Q: What surface does this 74-residue minibinder cover? Its target is the maleylpyruvate isomerase N-terminal domain-containing protein from Streptomyces.

Target sequence: MSPEGMVGLRATIDDVRMVLRSLSGDEWAAPSAATGWSVKYVATHMADLLSILMSAVRGELDTDLGIEWLNDVHATERADWTPDDVLEDFTRQSAEALSVFDTL

Starting binder: DFLRASDREAEEVIREGFSADQIEKWYAIRLFDFRALATSERAREIFRRRYREFLRFAERAGLDAGEEPEELLR

This is the structural model for those sequences.
């Protein structure tokens, strides 16, 4: 990824984290701007896509799997995560993704 | 649906072997997920700033930023 692209990605990640840290428990459960998706589900999905892409870079992803299907499986497995769990996962996945994408 | 578009672009990036253009377009897709979070006025202002900076970056890099940026800025 270009140096300018990396600056933009880091800035975007930081802003997403700032927004997520500002949310109340009621706001996490509320509908997002994406019809049919809660705020918590959107944040879970953001971290999941980062994890899936990193698994693919490492050769650990079965390329026959559908990404929509895989996200749905993971969302079901993570449905009982607290907002703190979701924020912590996003923080961890995004930090790792910044390291990985810097080498591409 | 923003989030299904994100899933499809991730699949394309993986299939194409992480080409530079696809990785940088994937940065744009993160903005779609961010837009879904922007339910308060403060969050929308933060998103709009990020999206405008992405549009400037995409223009300099020759990336296709999409056809309807005004909808994302609302």
């Amino acid at each position: 990824m270009s140096p300018e692209g990396m600056v933009g990605l880091r800035a975007t990640i930081d802003d997403v984290r700032m927004v997520l840290r500002s949310l109340s428990g009621d706001e996490w459960a509320a509908p997002s701007a994406a019809t049919g998706w809660s705020v918590k589900y959107v944040a879970t999905h953001m971290a999941d896509l980062l994890s899936i892409l990193m698994s693919a870079v490492r050769g650990e992803l079965d390329t026959d799997l559908g990404i929509e299907w895989l996200n749905d499986v993971h969302a079901t497995e993570r449905a009982d995560w607290t907002p703190d769990d979701v924020l912590e996962d996003f923080t961890r996945q995004s930090a790792e993704a910044l390291s990985v994408f810097d080498t591409l | 649906d923003f989030l299904r578009a994100s899933d499809r672009e991730a699949e394309e990036v993986i299939r194409e072997g992480f080409s530079a253009d696809q990785i940088e377009k994937w940065y744009a897709i993160r903005l779609f997920d961010f837009r879904a979070l922007a339910t308060s006025e403060r969050a929308r202002e933060i998103f709009r700033r990020r999206y405008r900076e992405f549009l400037r970056f995409a223009e300099r890099a020759g990336l296709d930023a999409g056809e309807e940026p005004e909808e994302l800025l609302r």

A: It covers a broad, mostly helical face. Nonpolar target residues such as V19, V42, M46 and L53 form much of it, with acidic E4, D15 and E68 around them. Every structure and binding effect described here is computed, not measured.

Q: The first candidate changes the binder by F2L, I14L and I46V. These positions touch, respectively, the target's A34, its L53 and A56, and its D15 and M18. With only these differences, would binding stay the same?

A: No, it is predicted to fall sharply, and the binder has no dependable placement. Reshaping several nonpolar contacts may loosen the fit, but no single change can be blamed.

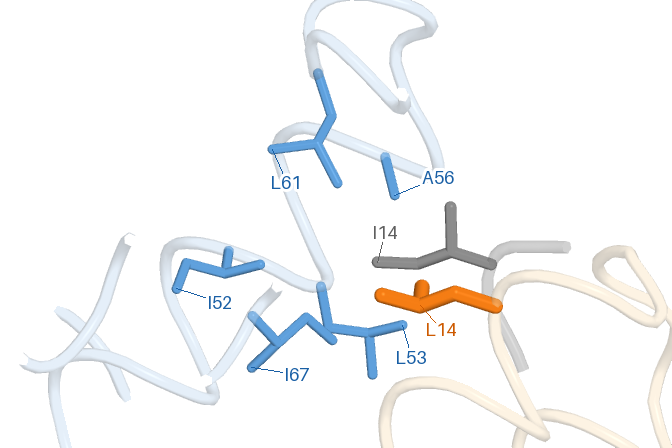
I14L near the target's L53 and A56, with the old side chain gray, the new one orange and target residues blue. Only one of the repeated predictions is pictured each time, with dashes for its possible hydrogen bonds; the text goes by what most predictions agree on, which may be fewer bonds.

Q: How do Y27V, A43K and R60Q together alter the interaction? Y27 lies against the target's G8 and L9 and hydrogen-bonds to G8's backbone, A43 meets its V19, and R60 forms a salt bridge with its E4.

A: The predicted interaction is greatly diminished, with no convincing complex. Losing a ring, putting a charge beside valine and removing a salt bridge could each contribute.

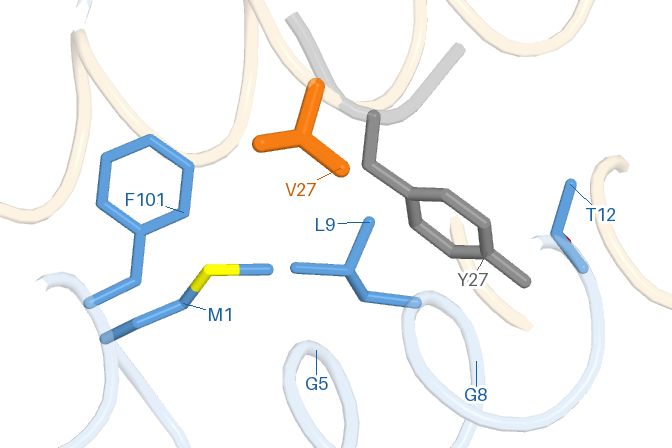
Y27V beside the target's G5, G8 and L9.

Q: The binder's first residue, D1, has no stable contact with the target. Does D1L improve complementarity?

A: No, predicted binding worsens, and the binder's position becomes uncertain. There is no lost contact to explain this.

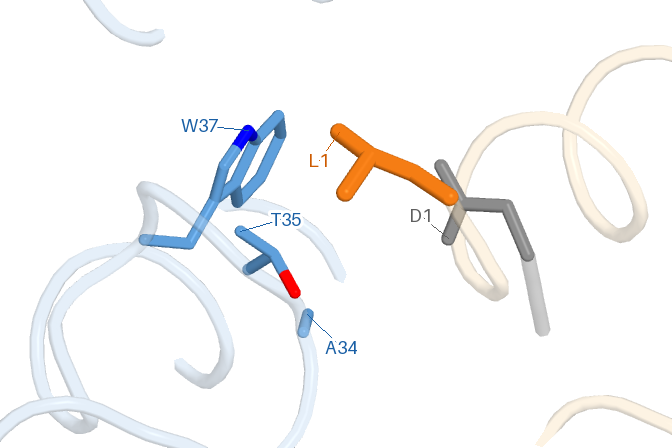
D1L near the target's A34, T35 and W37.

Q: Does D1S, replacing that same free aspartate, affect binding?

A: It seems to: predicted binding improves, and this candidate becomes the parent sequence. Serine just brushes the target's T35 and W37. Leucine also removes the charge, so the benefit more likely comes from a small polar residue suiting the start of the helix.

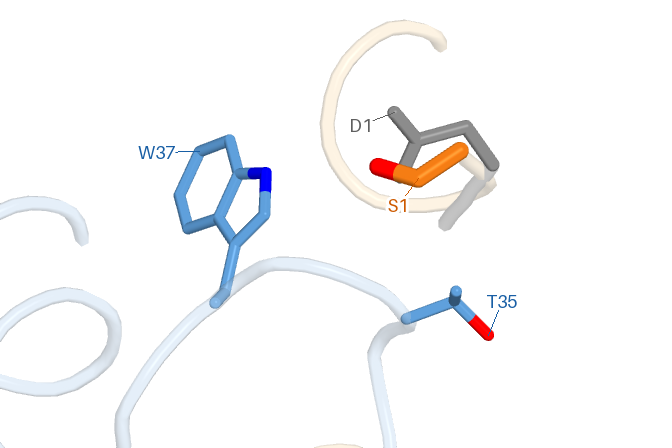
D1S near the target's T35 and W37.

Q: L37, in binder helix 2, nestles among the target's L20, V42 and M46. If L37F were the only difference from the parent sequence, would binding hold steady?

A: No, a large drop is predicted, and no reliable arrangement emerges. The pocket probably fits leucine too closely to admit a rigid ring.

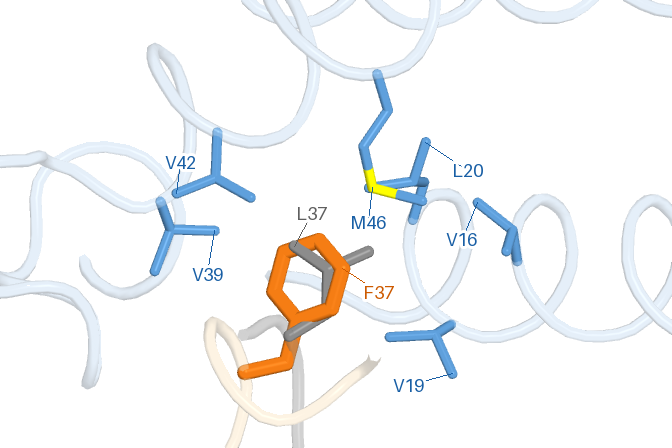
L37F among the target's L20, V42 and M46.

Q: What do I14W, F18V and L37F do together? I14 touches the target's L53 and A56, F18 touches those and V57, and L37 occupies the pocket just described.

A: They greatly diminish the modelled interaction, leaving the docking unresolved. L37F does that alone, so this says little about the other changes.

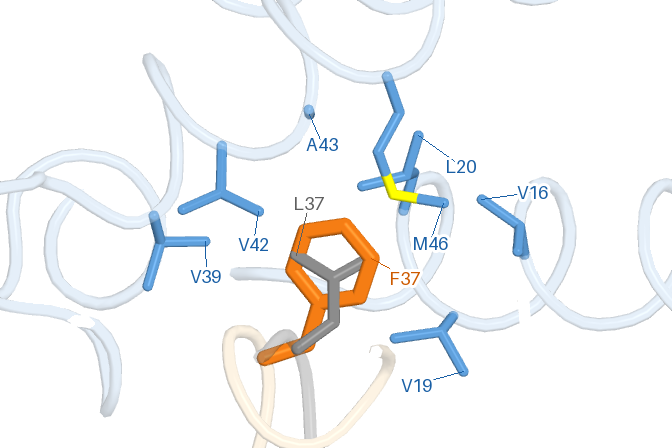
L37F with the target's V19, L20, V42 and M46.

Q: In the parent sequence, D33 of helix 2 rests against the target's M46. Does D33S make a better fit?

A: No, predicted binding worsens. Serine only grazes the target's V42, and the neighbouring binder residue F34 trades the target's V19 for T12. The shorter side chain may let this stretch slip.

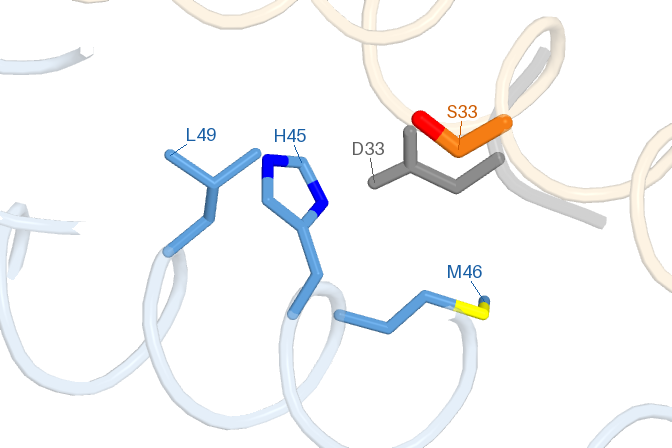
D33S near the target's H45, M46 and L49.

Q: The binder's F34 covers the target's D15, V16 and V19. Does F34Y have an effect?

A: It seems to: predicted binding weakens. Tyrosine keeps V16 but otherwise meets the target's T12 and M46, while the binder's T39 loses the target's S32 and A33. Accommodating the hydroxyl probably displaces the ring.

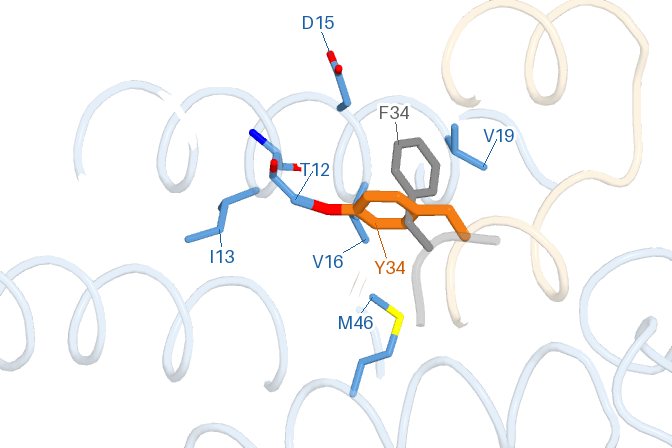
F34Y among the target's T12, D15, V16, V19 and M46.

Q: F57, in binder helix 3, leans on the target's E4 and G5. Would binding be the same with F57E alone?

A: No, it is expected to decrease greatly, with no trustworthy pose remaining. The change removes a nonpolar surface and puts a negative charge near E4, which probably repels it.

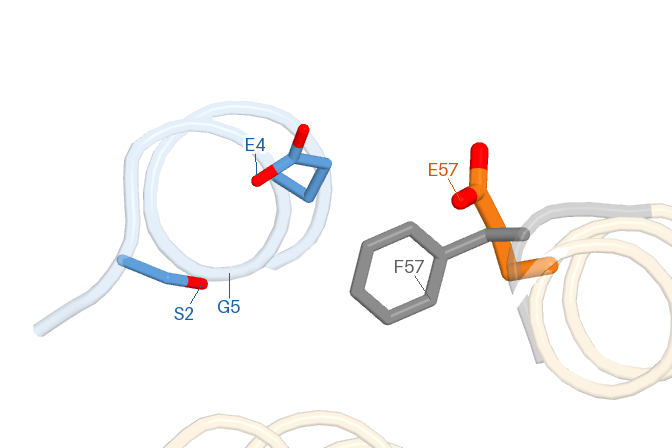
F57E near the target's S2, E4 and G5.

Q: How does I14V alter the interaction? This isoleucine in helix 1 contacts the target's L53 and A56.

A: The predicted interaction is diminished. Valine keeps A56 but loses L53, and the binder's D7 parts from the target's I67. Being one carbon shorter, valine seems to underfill the site.

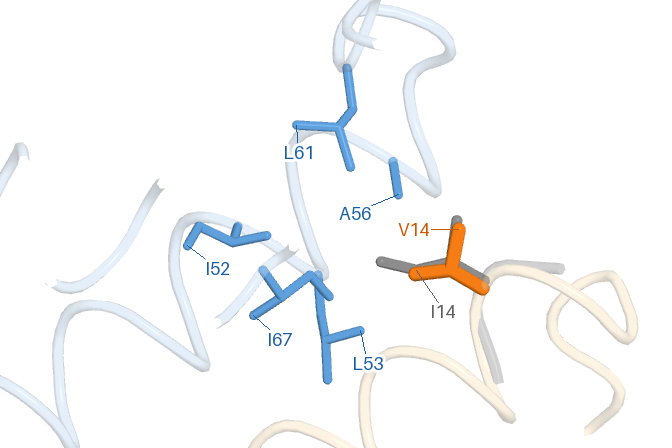
I14V near the target's L53, A56 and I67.

Q: E11, also in helix 1, lies along the target's I67. Does E11K improve the match?

A: No, predicted binding is far worse, and the model cannot settle on a complex. A contact with isoleucine does not explain such sensitivity to charge reversal.

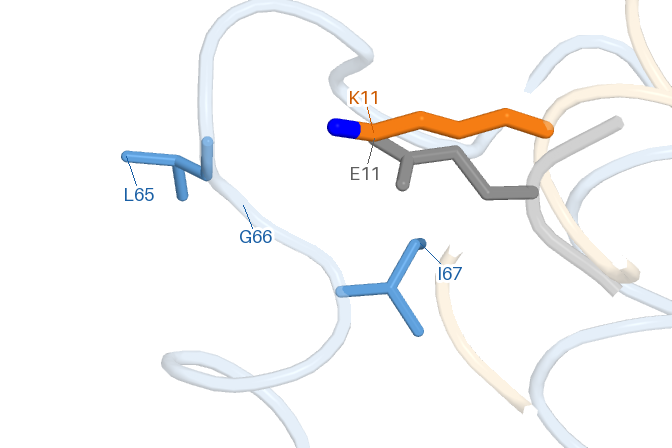
E11K beside the target's L65, G66 and I67.

Q: F18, in the loop after helix 1, sits on the target's L53, A56 and V57. Does F18L affect binding?

A: It doesn't appear to; the prediction is about the same, and the parent sequence keeps phenylalanine. Leucine reaches the same residues, suggesting that nonpolar bulk matters more here than aromaticity.

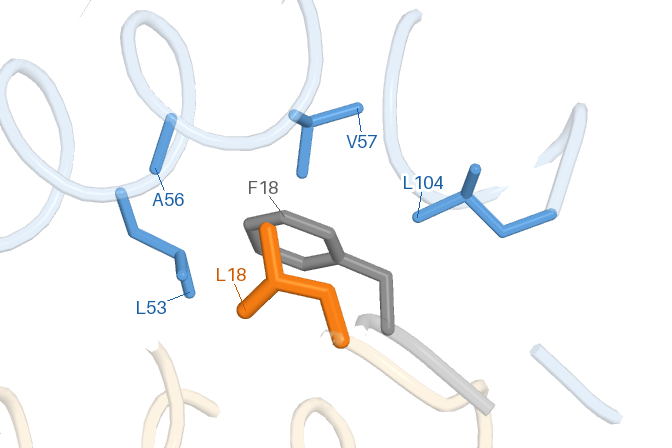
F18L against the target's L53, A56 and V57.

Q: Take F18Y, A36F and A43D. F18 covers that same patch, A36 touches the target's V42 and makes a backbone hydrogen bond with its A33, and A43 meets its V19. Would binding be maintained?

A: No, it is predicted to drop steeply, with no credible bound arrangement. Crowding at the binder's position 36 and a charge against V19 are plausible causes, but neither is isolated.

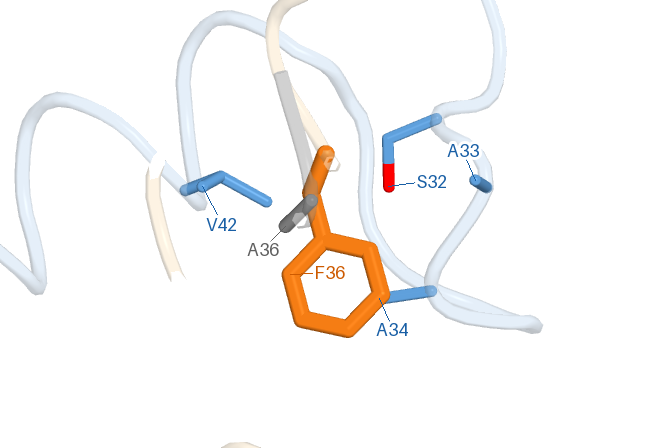
A36F near the target's S32, A33, A34 and V42.

Q: What happens to the interaction with E11F, at the glutamate lying along the target's I67?

A: It is much diminished in the prediction, and the placement is again uncertain. With both lysine and phenylalanine faring badly, glutamate may support the binder's helix or its charge balance, though the contacts don't settle this.

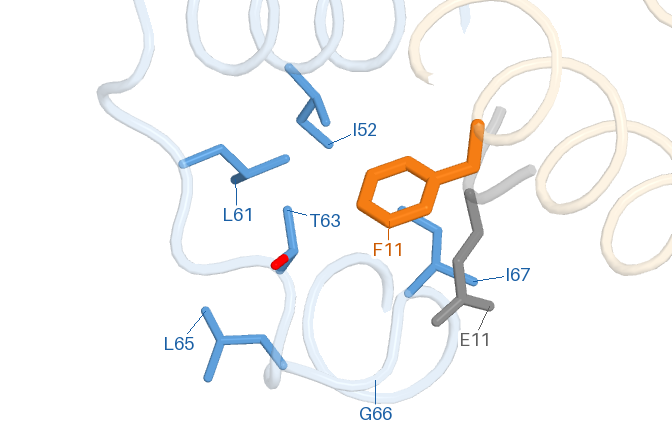
E11F near the target's L61, L65 and I67.

Q: Y27 of helix 2 covers the target's G8 and L9 and hydrogen-bonds to G8's backbone. Does Y27A improve complementarity?

A: No, predicted binding worsens greatly. Alanine scarcely reaches the target's M1 and L9, and the binder's I14, I23 and D33 also lose contacts. Glycine leaves room on a helix surface that a ring can probably fill and a methyl cannot.

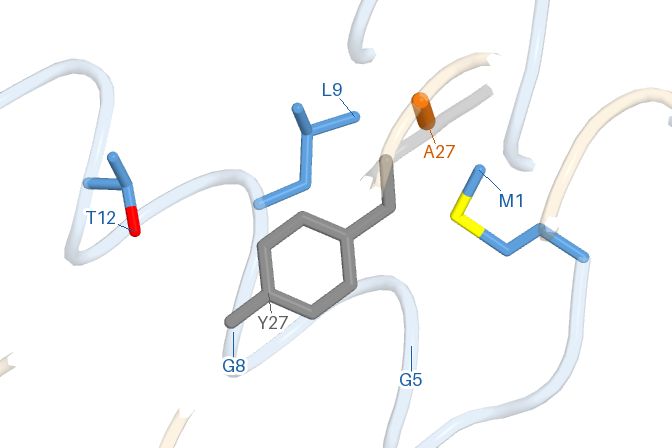
Y27A beside the target's M1, G8 and L9.

Q: In the parent sequence, R30 of helix 2 touches the target's M46 and hydrogen-bonds to its backbone. Does R30Q matter?

A: It seems to: predicted binding improves, and the change joins D1S in the parent sequence. Glutamine lies against the target's L9, T12 and I13. The binder's R15 gains hydrogen bonds to the target's backbone at T63 and L65, and F18 gains the target's F101, although I14 and F18 lose its A56. A shorter, neutral side chain probably suits these largely nonpolar surroundings better than a charged one.

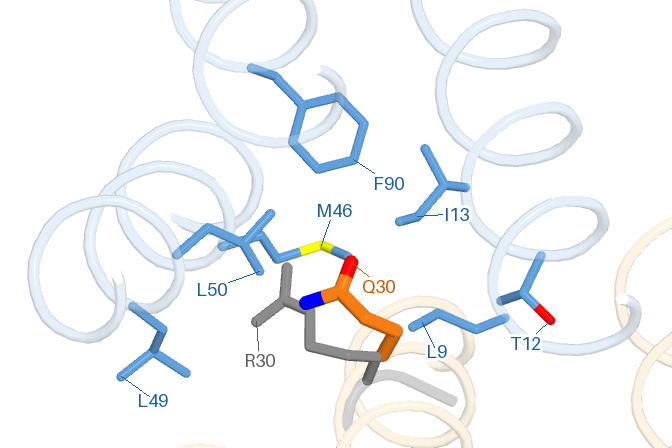
R30Q among the target's L9, T12, I13 and M46.

Q: The binder's loop residue S19 skims the target's L104. With S19T as the only difference, would binding remain the same?

A: Yes, it is predicted to stay about level, so serine is kept. Threonine makes the same glancing contact, and its extra methyl apparently adds little.

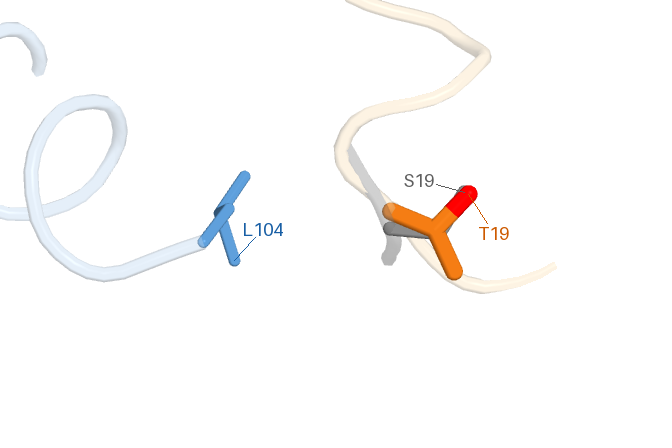
S19T near the target's L104.

Q: How do E9F, F32H and F57M alter the interaction? The binder's E9 and F32 have no lasting target contact, while F57 leans on the target's E4 and G5.

A: The predicted interaction is enhanced, and all three enter the parent sequence. F9 and H32 still make no lasting contact, and M57 keeps only E4. Elsewhere, the binder's L3 loses the target's A34, and R15 loses its bond to the target's L65. The contacts don't explain the gain, and no one change can take the credit.

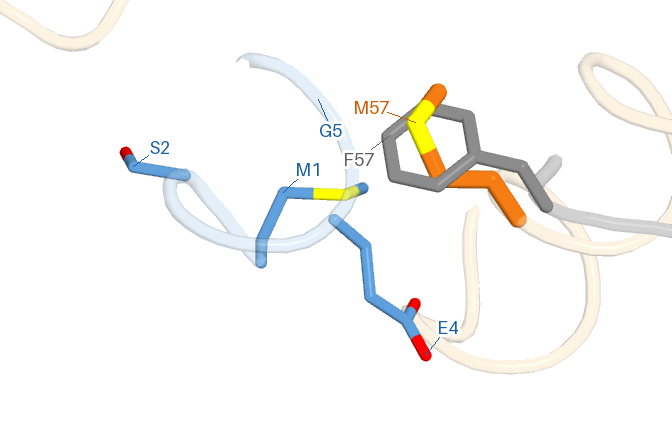
F57M near the target's E4 and G5.

Q: I23, in helix 2, fits against the target's G5, M6 and F101. Does I23M improve that fit?

A: No, predicted binding worsens. Methionine keeps those partners and adds the target's M1 and L9, but the binder's A10 loses the target's L49. The longer, more flexible side chain may shift the binder, so wider contact need not mean a better fit.

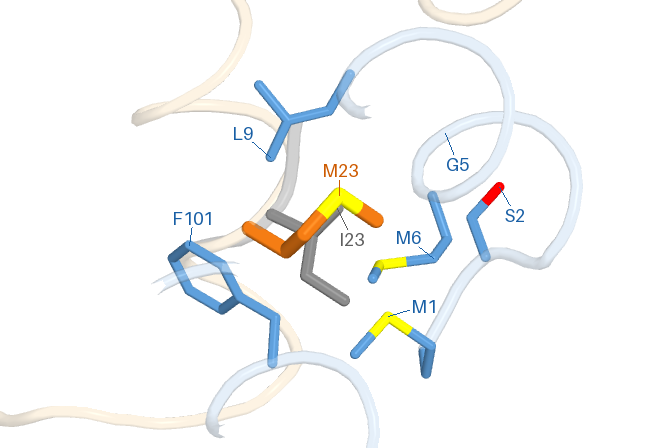
I23M among the target's M1, G5, M6, L9 and F101.

Q: Which design is best overall?

A: The one carrying D1S, E9F, R30Q, F32H and F57M. It is predicted to bind far better than the starting binder, and its interface is modelled with confidence.

Final binder: SFLRASDRFAEEVIREGFSADQIEKWYAIQLHDFRALATSERAREIFRRRYREFLRMAERAGLDAGEEPEELLR

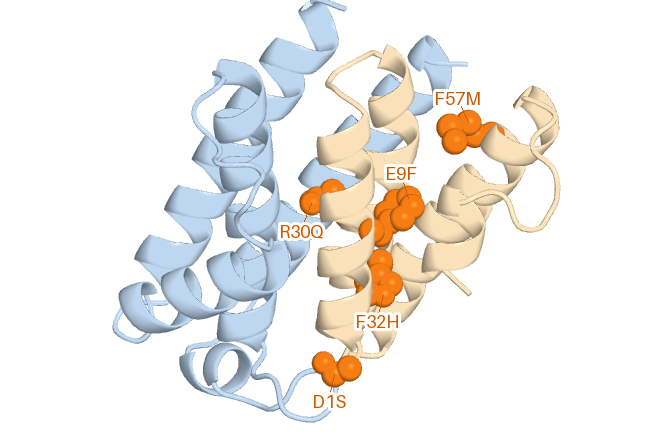
The whole final complex, with the target pale blue, the binder pale orange and the side chains that differ from the start as orange spheres.

Q: What does this target want from a binder?

A: The predictions favor closely fitted side chains along helix 2: isoleucine at 23, tyrosine at 27 over the target's G8 and L9, neutral glutamine at 30, phenylalanine at 34 and leucine in the pocket at 37. Aspartate at 33, which hydrogen-bonds to the target's H45 in the final model, does better than serine.

On helix 1 and its flanking loops, they favor serine at 1, glutamate at 11, isoleucine at 14, and phenylalanine or leucine at 18. The final model also has the binder's W26 against the target's L49, L50, L53 and F101, and salt bridges from the binder's R4, R50 and R60 to the target's E68 and D72, D15 and E4, respectively. None of those binder residues is changed in isolation, so their importance is inferred from structure.

The predictions argue against shrinking binder positions 14, 27 or 33, adding a hydroxyl at 34 or a ring at 37, and using methionine at 23, leucine at 1, or lysine or phenylalanine at 11. At position 57, next to the target's E4, they favor a nonpolar side chain over an acidic one.